# Fitting a helical minibinder to the aromatic pocket of a prolyl isomerase

A pocket lined with aromatic rings and bordered by polar loops poses two chemical problems at once. A binder has to cover greasy surface, and it also has to compensate any polar groups that it cuts off from water. The site here belonged to a bacterial peptidyl-prolyl cis-trans isomerase, and the binder was a helical miniprotein of 94 residues.

Target sequence: MPLSESDQPYIKTASGLEYRSLEEGQGEKPEASSTVTVHYMGCFEDGEQFDSSYDRDEPTTFPLSGVIPGWTEGLQLMSSGSKYQFRIPYDLGYGEAGYSGVIPPKATLYFEIELISFK

Starting binder: SEEEREMREIARLSDIEAAFARLLLKEHPEELDEEMRRWIEEIERLYEQFKATDDPDRRRELHRKMQELFIALGRKIPFYIFWMLFRRVDKELQ

Structure prediction before any mutation:
Amino acid sequence: MPLSESDQPYIKTASGLEYRSLEEGQGEKPEASSTVTVHYMGCFEDGEQFDSSYDRDEPTTFPLSGVIPGWTEGLQLMSSGSKYQFRIPYDLGYGEAGYSGVIPPKATLYFEIELISFK
Amino acid sequence: SEEEREMREIARLSDIEAAFARLLLKEHPEELDEEMRRWIEEIERLYEQFKATDDPDRRRELHRKMQELFIALGRKIPFYIFWMLFRRVDKELQ
Repeated sequence: MPLSESDQPYIKTASGLEYRSLEEGQGEKPEASSTVTVHYMGCFEDGEQFDSSYDRDEPTTFPLSGVIPGWTEGLQLMSSGSKYQFRIPYDLGYGEAGYSGVIPPKATLYFEIELISFK
Repeated sequence: SEEEREMREIARLSDIEAAFARLLLKEHPEELDEEMRRWIEEIERLYEQFKATDDPDRRRELHRKMQELFIALGRKIPFYIFWMLFRRVDKELQ
């Protein structure tokens, strides 16, 4: 599944995380200690998808304490029902070195995330 | 020296690869087929040989074999499992 098209500019936070809203939900937002249930896809800057819950036909649940820093910050911007896109610089992702053959060094990550629920 | 830097990096990566393989087997057995289980066993065997030698040429060759198997494992599991385990191993080895 490719990223949805959007004309909106990304908004950059103090950390360097970039985001934009495709759909806004309502209500409370997760905290860093929350567990979130999402649909998501991730791709590298060249558009190559590296992960997708849509390809598995099932939402995925993550503790925000165990994900990359860009996700920890980004999900806290979203209410349930929101769909956001994120551009995550490598210092908020998998880092400068990456891991040979699996994670490119200095990888910029693009995610589209639909927050279904959290607790 | 340049060789000393290389040997430290190879040791670090070999520690990561072995710890990762152990955690994958322990915590996500449902993701493993018989071929992947054989790869994990081989990583463990290679790691024991790695720890038993200080010879740089042997360490380079053992790590090269471990890395090939580690990459093969990473390509077969869901990516989110890979990076969650990788982060935990990195934290554990601080």

Every structure and outcome below came from a prediction model's assessment of the interface, and none was confirmed by experiment. In each trial, a script mutated the best binder so far, called the working design.

## Helix 4 and the pocket

Trial 1 combined E17F and F79V. The binder's Glu17, on helix 1, had hydrogen-bonded to target Tyr99, while Phe79, on helix 4, lay against target Phe50, Asp51, Tyr94 and Ile103. The pair tended to worsen predicted binding and was dropped. The model could not place the variant reliably. Valine may have underfilled the pocket, though losing the glutamate could also have mattered.

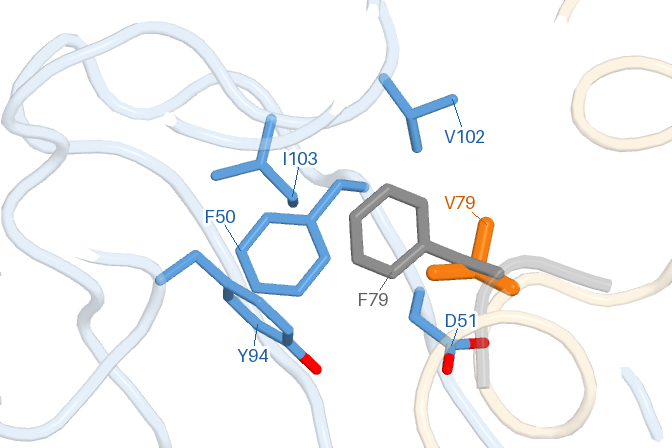
F79V near target Phe50, Asp51 and Tyr94, with the old side chain gray, the new one orange and target residues blue. Here and below, any dashes link polar atoms that lie close in one sampled model; some don't hold up in repeat predictions, and the text doesn't count them.

Trial 2 made Y80R and F82I. Binder Tyr80 had touched target Arg56, Thr60 and Phe62 and made a backbone hydrogen bond to Asp51; binder Phe82 rested on target Val102 and Ile103. This binder was a weaker predicted hit than the working design, with no dependable docking position. Repulsion between the new arginine and target Arg56 was one possible cause.

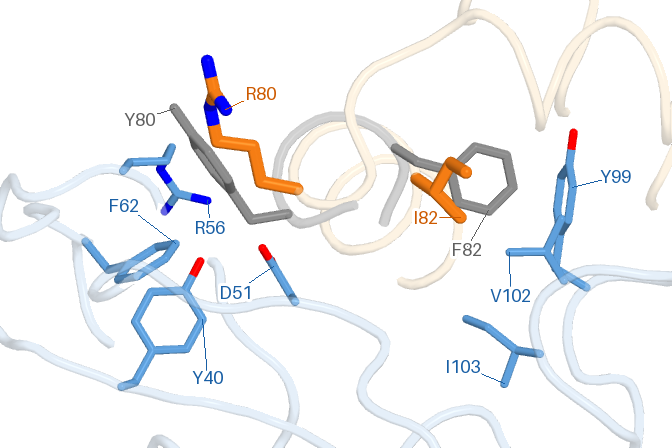
Y80R and F82I beside target Arg56, Phe62, Val102 and Ile103.

Trial 3 exchanged two aromatics for charges, W83E and F86K. Binder Trp83 had covered target Val67, Ile68 and Tyr94, and binder Phe86 had met target Tyr99. These mutations strongly favored modelled binding and were carried forward. Glu83 hydrogen-bonded to target Tyr94, and Lys86 lay along both tyrosines. On the binder's helix 1, Ile16 and Phe20 reached target Tyr99 as Glu17 switched its hydrogen bond to target Ser100. Long charged side chains may have suited tyrosines, which offer both a ring and a hydroxyl, but this trial could not divide the credit.

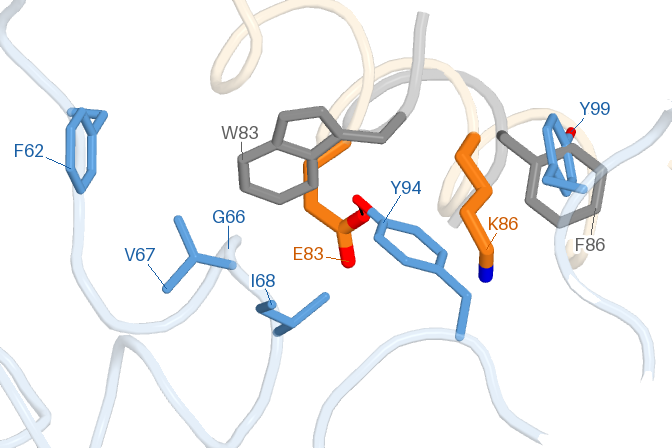
W83E and F86K with target Val67, Ile68, Tyr94 and Tyr99.

Trial 4 tried E17I and E83R, replacing the binder glutamates that bonded to target Ser100 and Tyr94. The pair amounted to a large downgrade in predicted binding. No trustworthy complex emerged, plausibly because neither isoleucine nor arginine could accept hydrogen bonds as the carboxylates had.

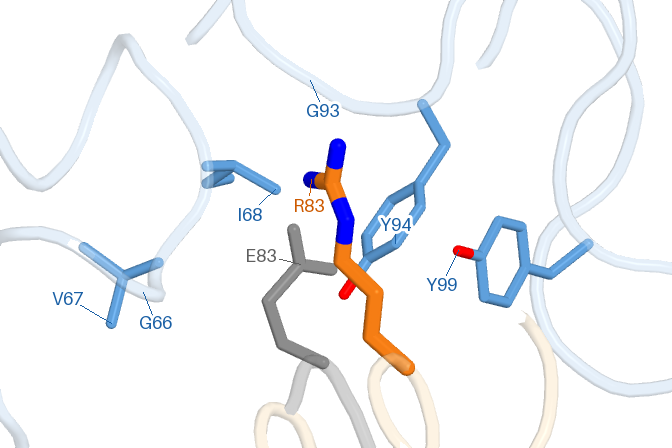
E83R near target Gly66, Ile68 and Tyr94.

## The walls and edges of the pocket

Trial 5 paired Y80I with K86E. Binder Tyr80 had been leaning on target Thr60 and Phe62, and binder Lys86 on target Tyr94 and Tyr99. Together the mutations worsened computed binding sharply. The binder shifted, bringing Ile80 against target Tyr40, Phe62, Trp71 and Phe111, while Glu86 hydrogen-bonded to target Tyr99. Helix 1 lost its contacts with target Tyr99 and Ser100, which suggested that the new packing came at too high a price.

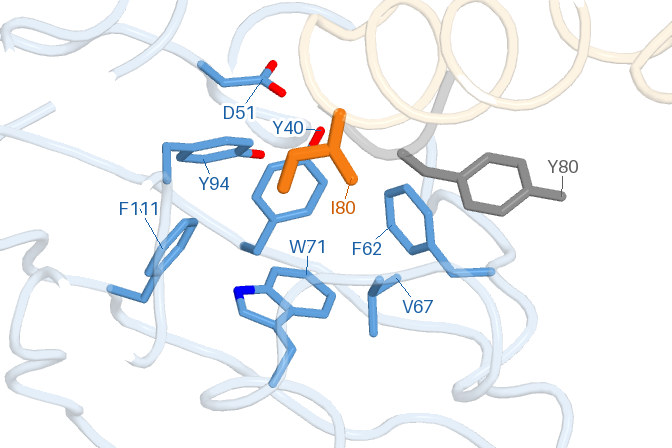
Y80I among target Tyr40, Phe62, Trp71 and Phe111.

Trial 6 put G74Q and R75G into helix 3. Binder Gly74 had only grazed target Val102. Its neighbor Arg75 had touched target Phe44 and Val102, formed a salt bridge with Glu48 and hydrogen-bonded to the backbone of Gly101 and Val102. The resulting binder was a far weaker predicted hit, and its placement was uncertain. Losing the arginine's network was a likely cause, although glutamine may also have crowded the interface.

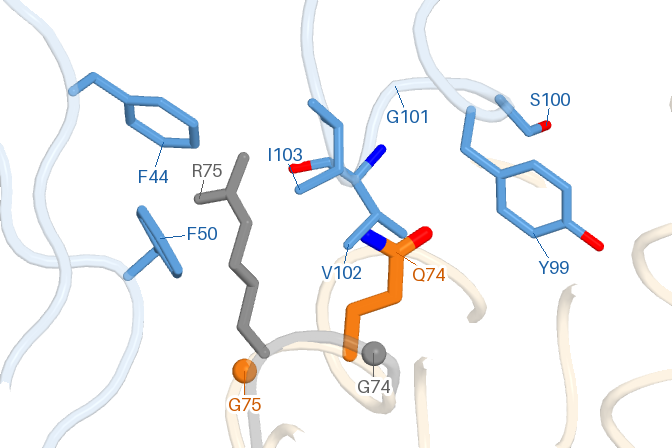
G74Q and R75G, laid onto the earlier design's pose, near target Phe44, Gly101 and Val102.

Trial 7 made a single mutation, Y80E, where the binder's tyrosine met target Thr60 and Phe62. This change favored predicted binding and joined the working design. Glu80 kept the same partners, while binder Phe79 gained target Phe62 and lost Tyr94. The contacts did not clearly explain the gain; an acid may have suited the positive charge of nearby target Arg56, though no salt bridge appeared.

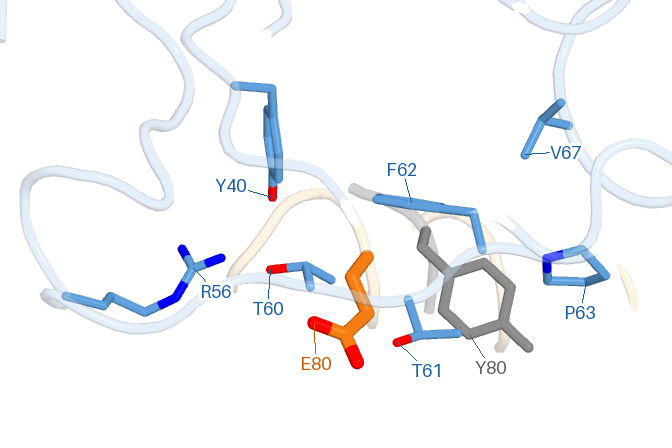
Y80E beside target Arg56, Thr60 and Phe62.

Trial 8 combined E17F and E80D. Binder Glu17 had touched and hydrogen-bonded to target Ser100, and binder Glu80 sat against target Thr60 and Phe62. This was a steep downgrade to modelled binding. Asp80 held the same contacts, but Phe17 merely brushed the serine. Binder Ile16 and Phe20 came away from target Tyr99, as did binder Gln67 from target Ser100, so the losses pointed toward position 17.

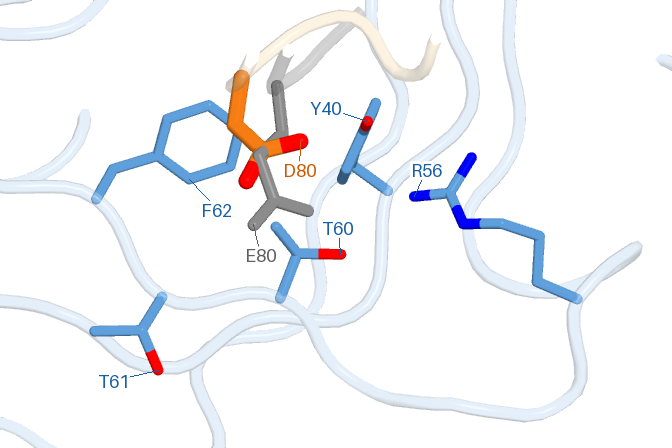
E80D with target Arg56, Thr60 and Phe62.

## Around the target's Tyr94

Trial 9 restored the original tryptophan through E83W, removing the binder glutamate that touched and hydrogen-bonded to target Tyr94. The reversal worsened predicted binding greatly and left no reliable bound arrangement. Because it came alone, it showed that this working design depended on Glu83, perhaps for that hydrogen bond.

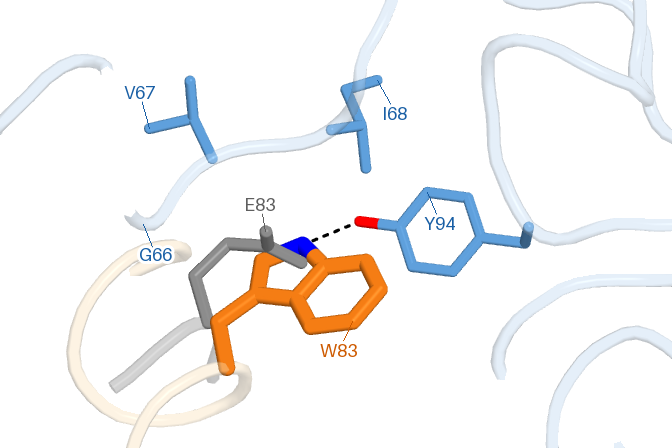
E83W near target Gly66, Val67, Ile68 and Tyr94.

Trial 10 joined E80D to F82L. Binder Glu80 had contacted target Thr60 and Phe62, while binder Phe82 spanned target Tyr94, Tyr99, Val102 and Ile103. The binder with both was a stronger predicted hit and became the working design. Asp80 kept its partners, and Leu82 retained only target Tyr99 and Val102. Binder Phe79 regained target Tyr94, and new hydrogen bonds linked binder Glu83 to the target's Ile68 backbone and binder Gln67 to target Ser100. The smaller side chains may have let their neighbors settle. Since Asp80 was acceptable here, E17F looked the likelier culprit in trial 8.

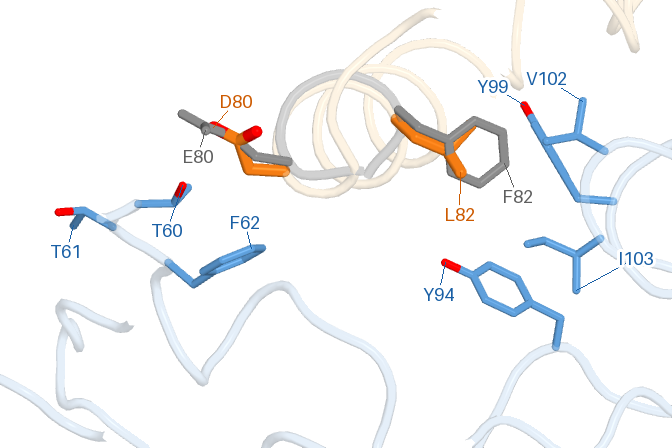
E80D and F82L with target Thr60, Phe62, Tyr99 and Val102.

Trial 11 introduced F70M and F79Y. Binder Phe70 had covered target Tyr99, Ser100 and Val102. Binder Phe79 sat among target Tyr40, Phe50, Asp51, Phe62, Trp71, Tyr94 and Phe111, with a backbone hydrogen bond to Asp51. The pair had a roughly neutral influence on computed binding and was not kept. Both replacements preserved the packing, and Tyr79 added a hydrogen bond to target Tyr94 and a backbone one to Tyr40. Hydrogen bonds to target Ser100 and Ile68 disappeared, possibly cancelling those gains.

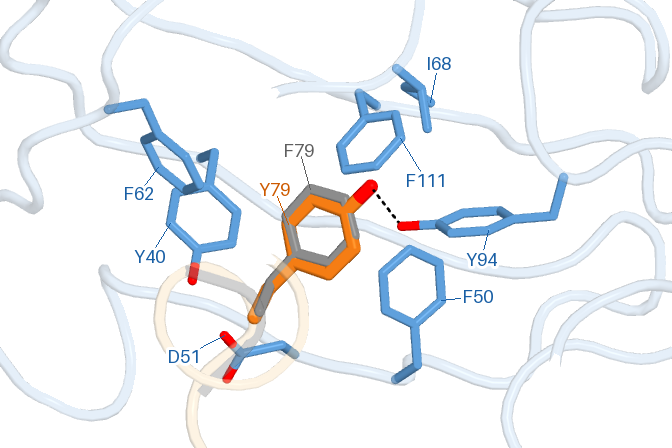
F79Y among target Tyr40, Phe50, Phe62, Tyr94 and Phe111.

## The loops around the rim

Trial 12 made F20Y and R75A. Binder Phe20 had rested on target Tyr99, while binder Arg75 engaged target Phe44, Glu48 and the backbone of Gly101 and Val102. The result was a major downgrade in predicted binding, with no well-defined complex. Alanine could supply neither the salt bridge nor the side-chain hydrogen bonds, which echoed trial 6, though the added hydroxyl at position 20 could not be cleared of blame.

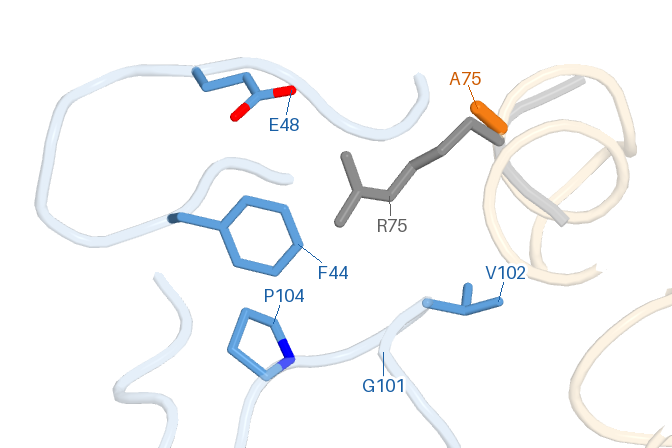
R75A, laid onto the earlier design's pose, beside target Phe44, Glu48, Gly101 and Val102.

Trial 13 combined D57E with E83W. Binder Asp57 had no lasting contact with the target, and binder Glu83 bonded to target Tyr94 and the Ile68 backbone. These mutations tended to leave predicted binding alone, so the working design stood. Trp83 lay against target Val67, Ile68 and Tyr94 and made hydrogen bonds involving backbone atoms with Val67 and Tyr94; Glu57 stayed clear of the target. The contrast with trial 9 suggested that context mattered. Binder Asp80 and Leu82 may have made room for the ring, although an effect of D57E was not excluded.

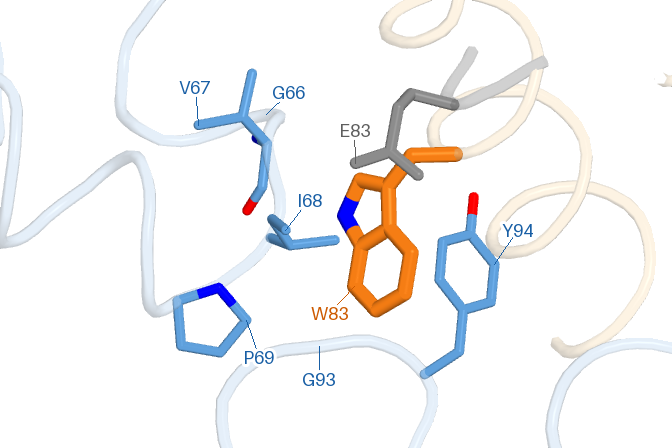
E83W beside target Val67, Ile68, Pro69 and Tyr94.

Trial 14 placed I16W and E17S on helix 1, where binder Ile16 had touched target Tyr99 and binder Glu17 had bonded to target Ser100. This binder was a much weaker predicted hit than the working design, and the model could not settle on its position. Tryptophan may have been too bulky, or serine too short to reach the loop.

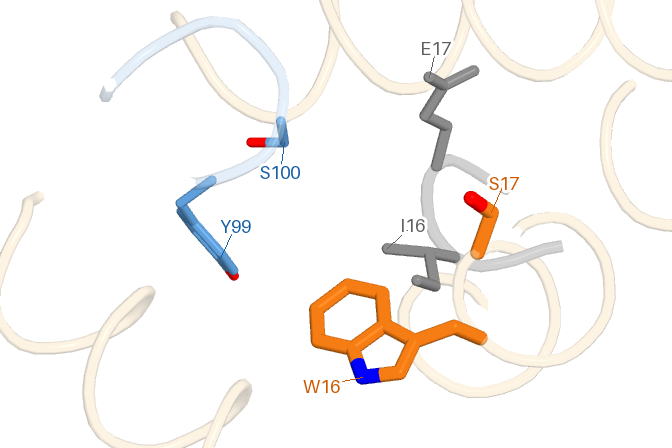
I16W and E17S facing target Tyr99 and Ser100.

Trial 15 tried R75M and L93F. Binder Arg75 had held target Phe44, Glu48, Gly101 and Val102, whereas binder Leu93 made no consistent contact. The pair heavily disfavored modelled binding. The binder docked differently, with Met75 among target Tyr40, Phe62, Trp71 and Phe111, and Phe93 still unengaged. Trading a directional, charged group for a greasy one may have removed what kept the helices oriented on the target.

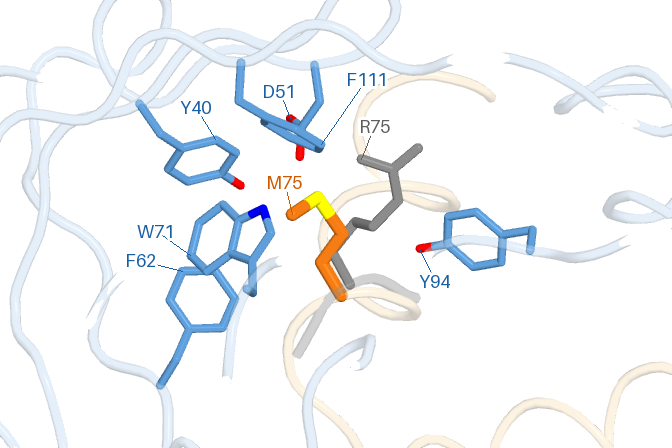
R75M, with the old binder laid onto the new pose, near target Tyr40, Phe62, Trp71 and Phe111.

## The contact face of helix 4

Trial 16 paired F79Y with V89L. Binder Phe79 had filled the aromatic pocket, and binder Val89 had only skimmed target Tyr99. Conservative as they were, the mutations made a large downgrade to predicted binding and gave no credible pose. Tyr79 had been tolerated alongside Met70, so Leu89 or the particular combination may have been responsible. The contacts offered no clear explanation.

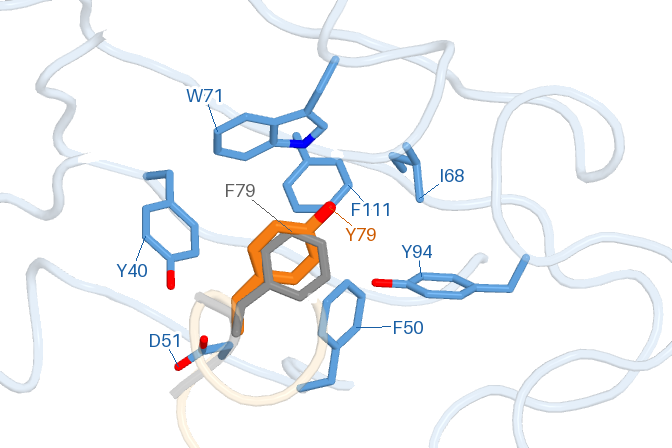
F79Y with target Tyr40, Phe50, Trp71 and Tyr94.

Trial 17 made L82Q and E83D. Binder Leu82 had lain against target Tyr99 and Val102, and binder Glu83 had bonded to target Ile68 and Tyr94. The pair worsened computed binding severely, leaving the bound geometry unresolved. Glutamine put a polar group at a greasy contact, and the shorter aspartate may have missed its partners; either could have caused the loss.

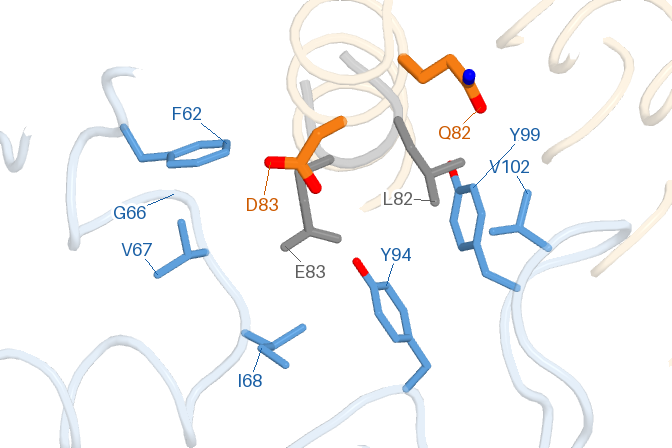
L82Q and E83D near target Ile68, Tyr94, Tyr99 and Val102.

## What the target wants from a binder

The best design overall came from trial 10. It differed from the start by Y80D, F82L, W83E and F86K, and it had far better predicted binding and a confidently modelled interface.

Final binder: SEEEREMREIARLSDIEAAFARLLLKEHPEELDEEMRRWIEEIERLYEQFKATDDPDRRRELHRKMQELFIALGRKIPFDILEMLKRRVDKELQ

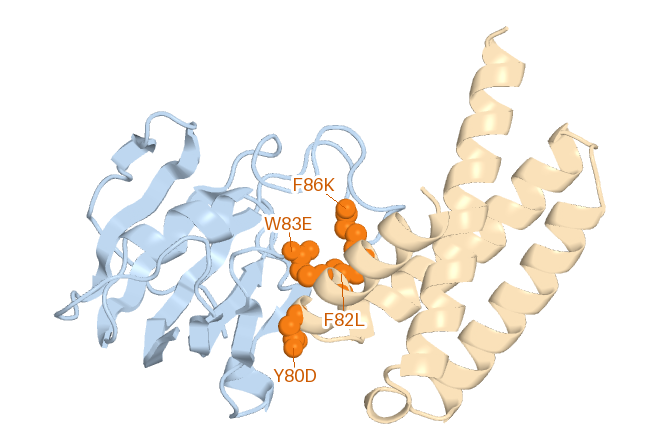
The whole final complex, with the target pale blue, the binder pale orange and the side chains changed from the start as orange spheres.

The predictions favored an aromatic anchor surrounded by well-placed polar groups. Binder Phe79 filled the pocket; tyrosine there was neutral in one pairing and costly in another. Binder Arg75 tied target Glu48 to the loop backbone at Gly101 and Val102, and binder Glu17 bonded to target Ser100. Every variant lacking Arg75 or Glu17 fared worse, although each carried a second mutation. Hydrophobic side chains at binder positions 16, 20, 70 and 82 gathered around target Tyr99, with leucine sufficient at 82.

Along the rest of helix 4, the predictions favored an acid at position 80, glutamate at 83 to reach target Tyr94 and the Ile68 backbone, and lysine at 86 beside the tyrosines, though the lysine was never tested alone. Tryptophan at 83 was at best an even trade. They argued against combinations that shrank the anchor, reversed the charges at 83 or 86, or gave up the hold on the target's Tyr99 loop for extra greasy contact in the pocket.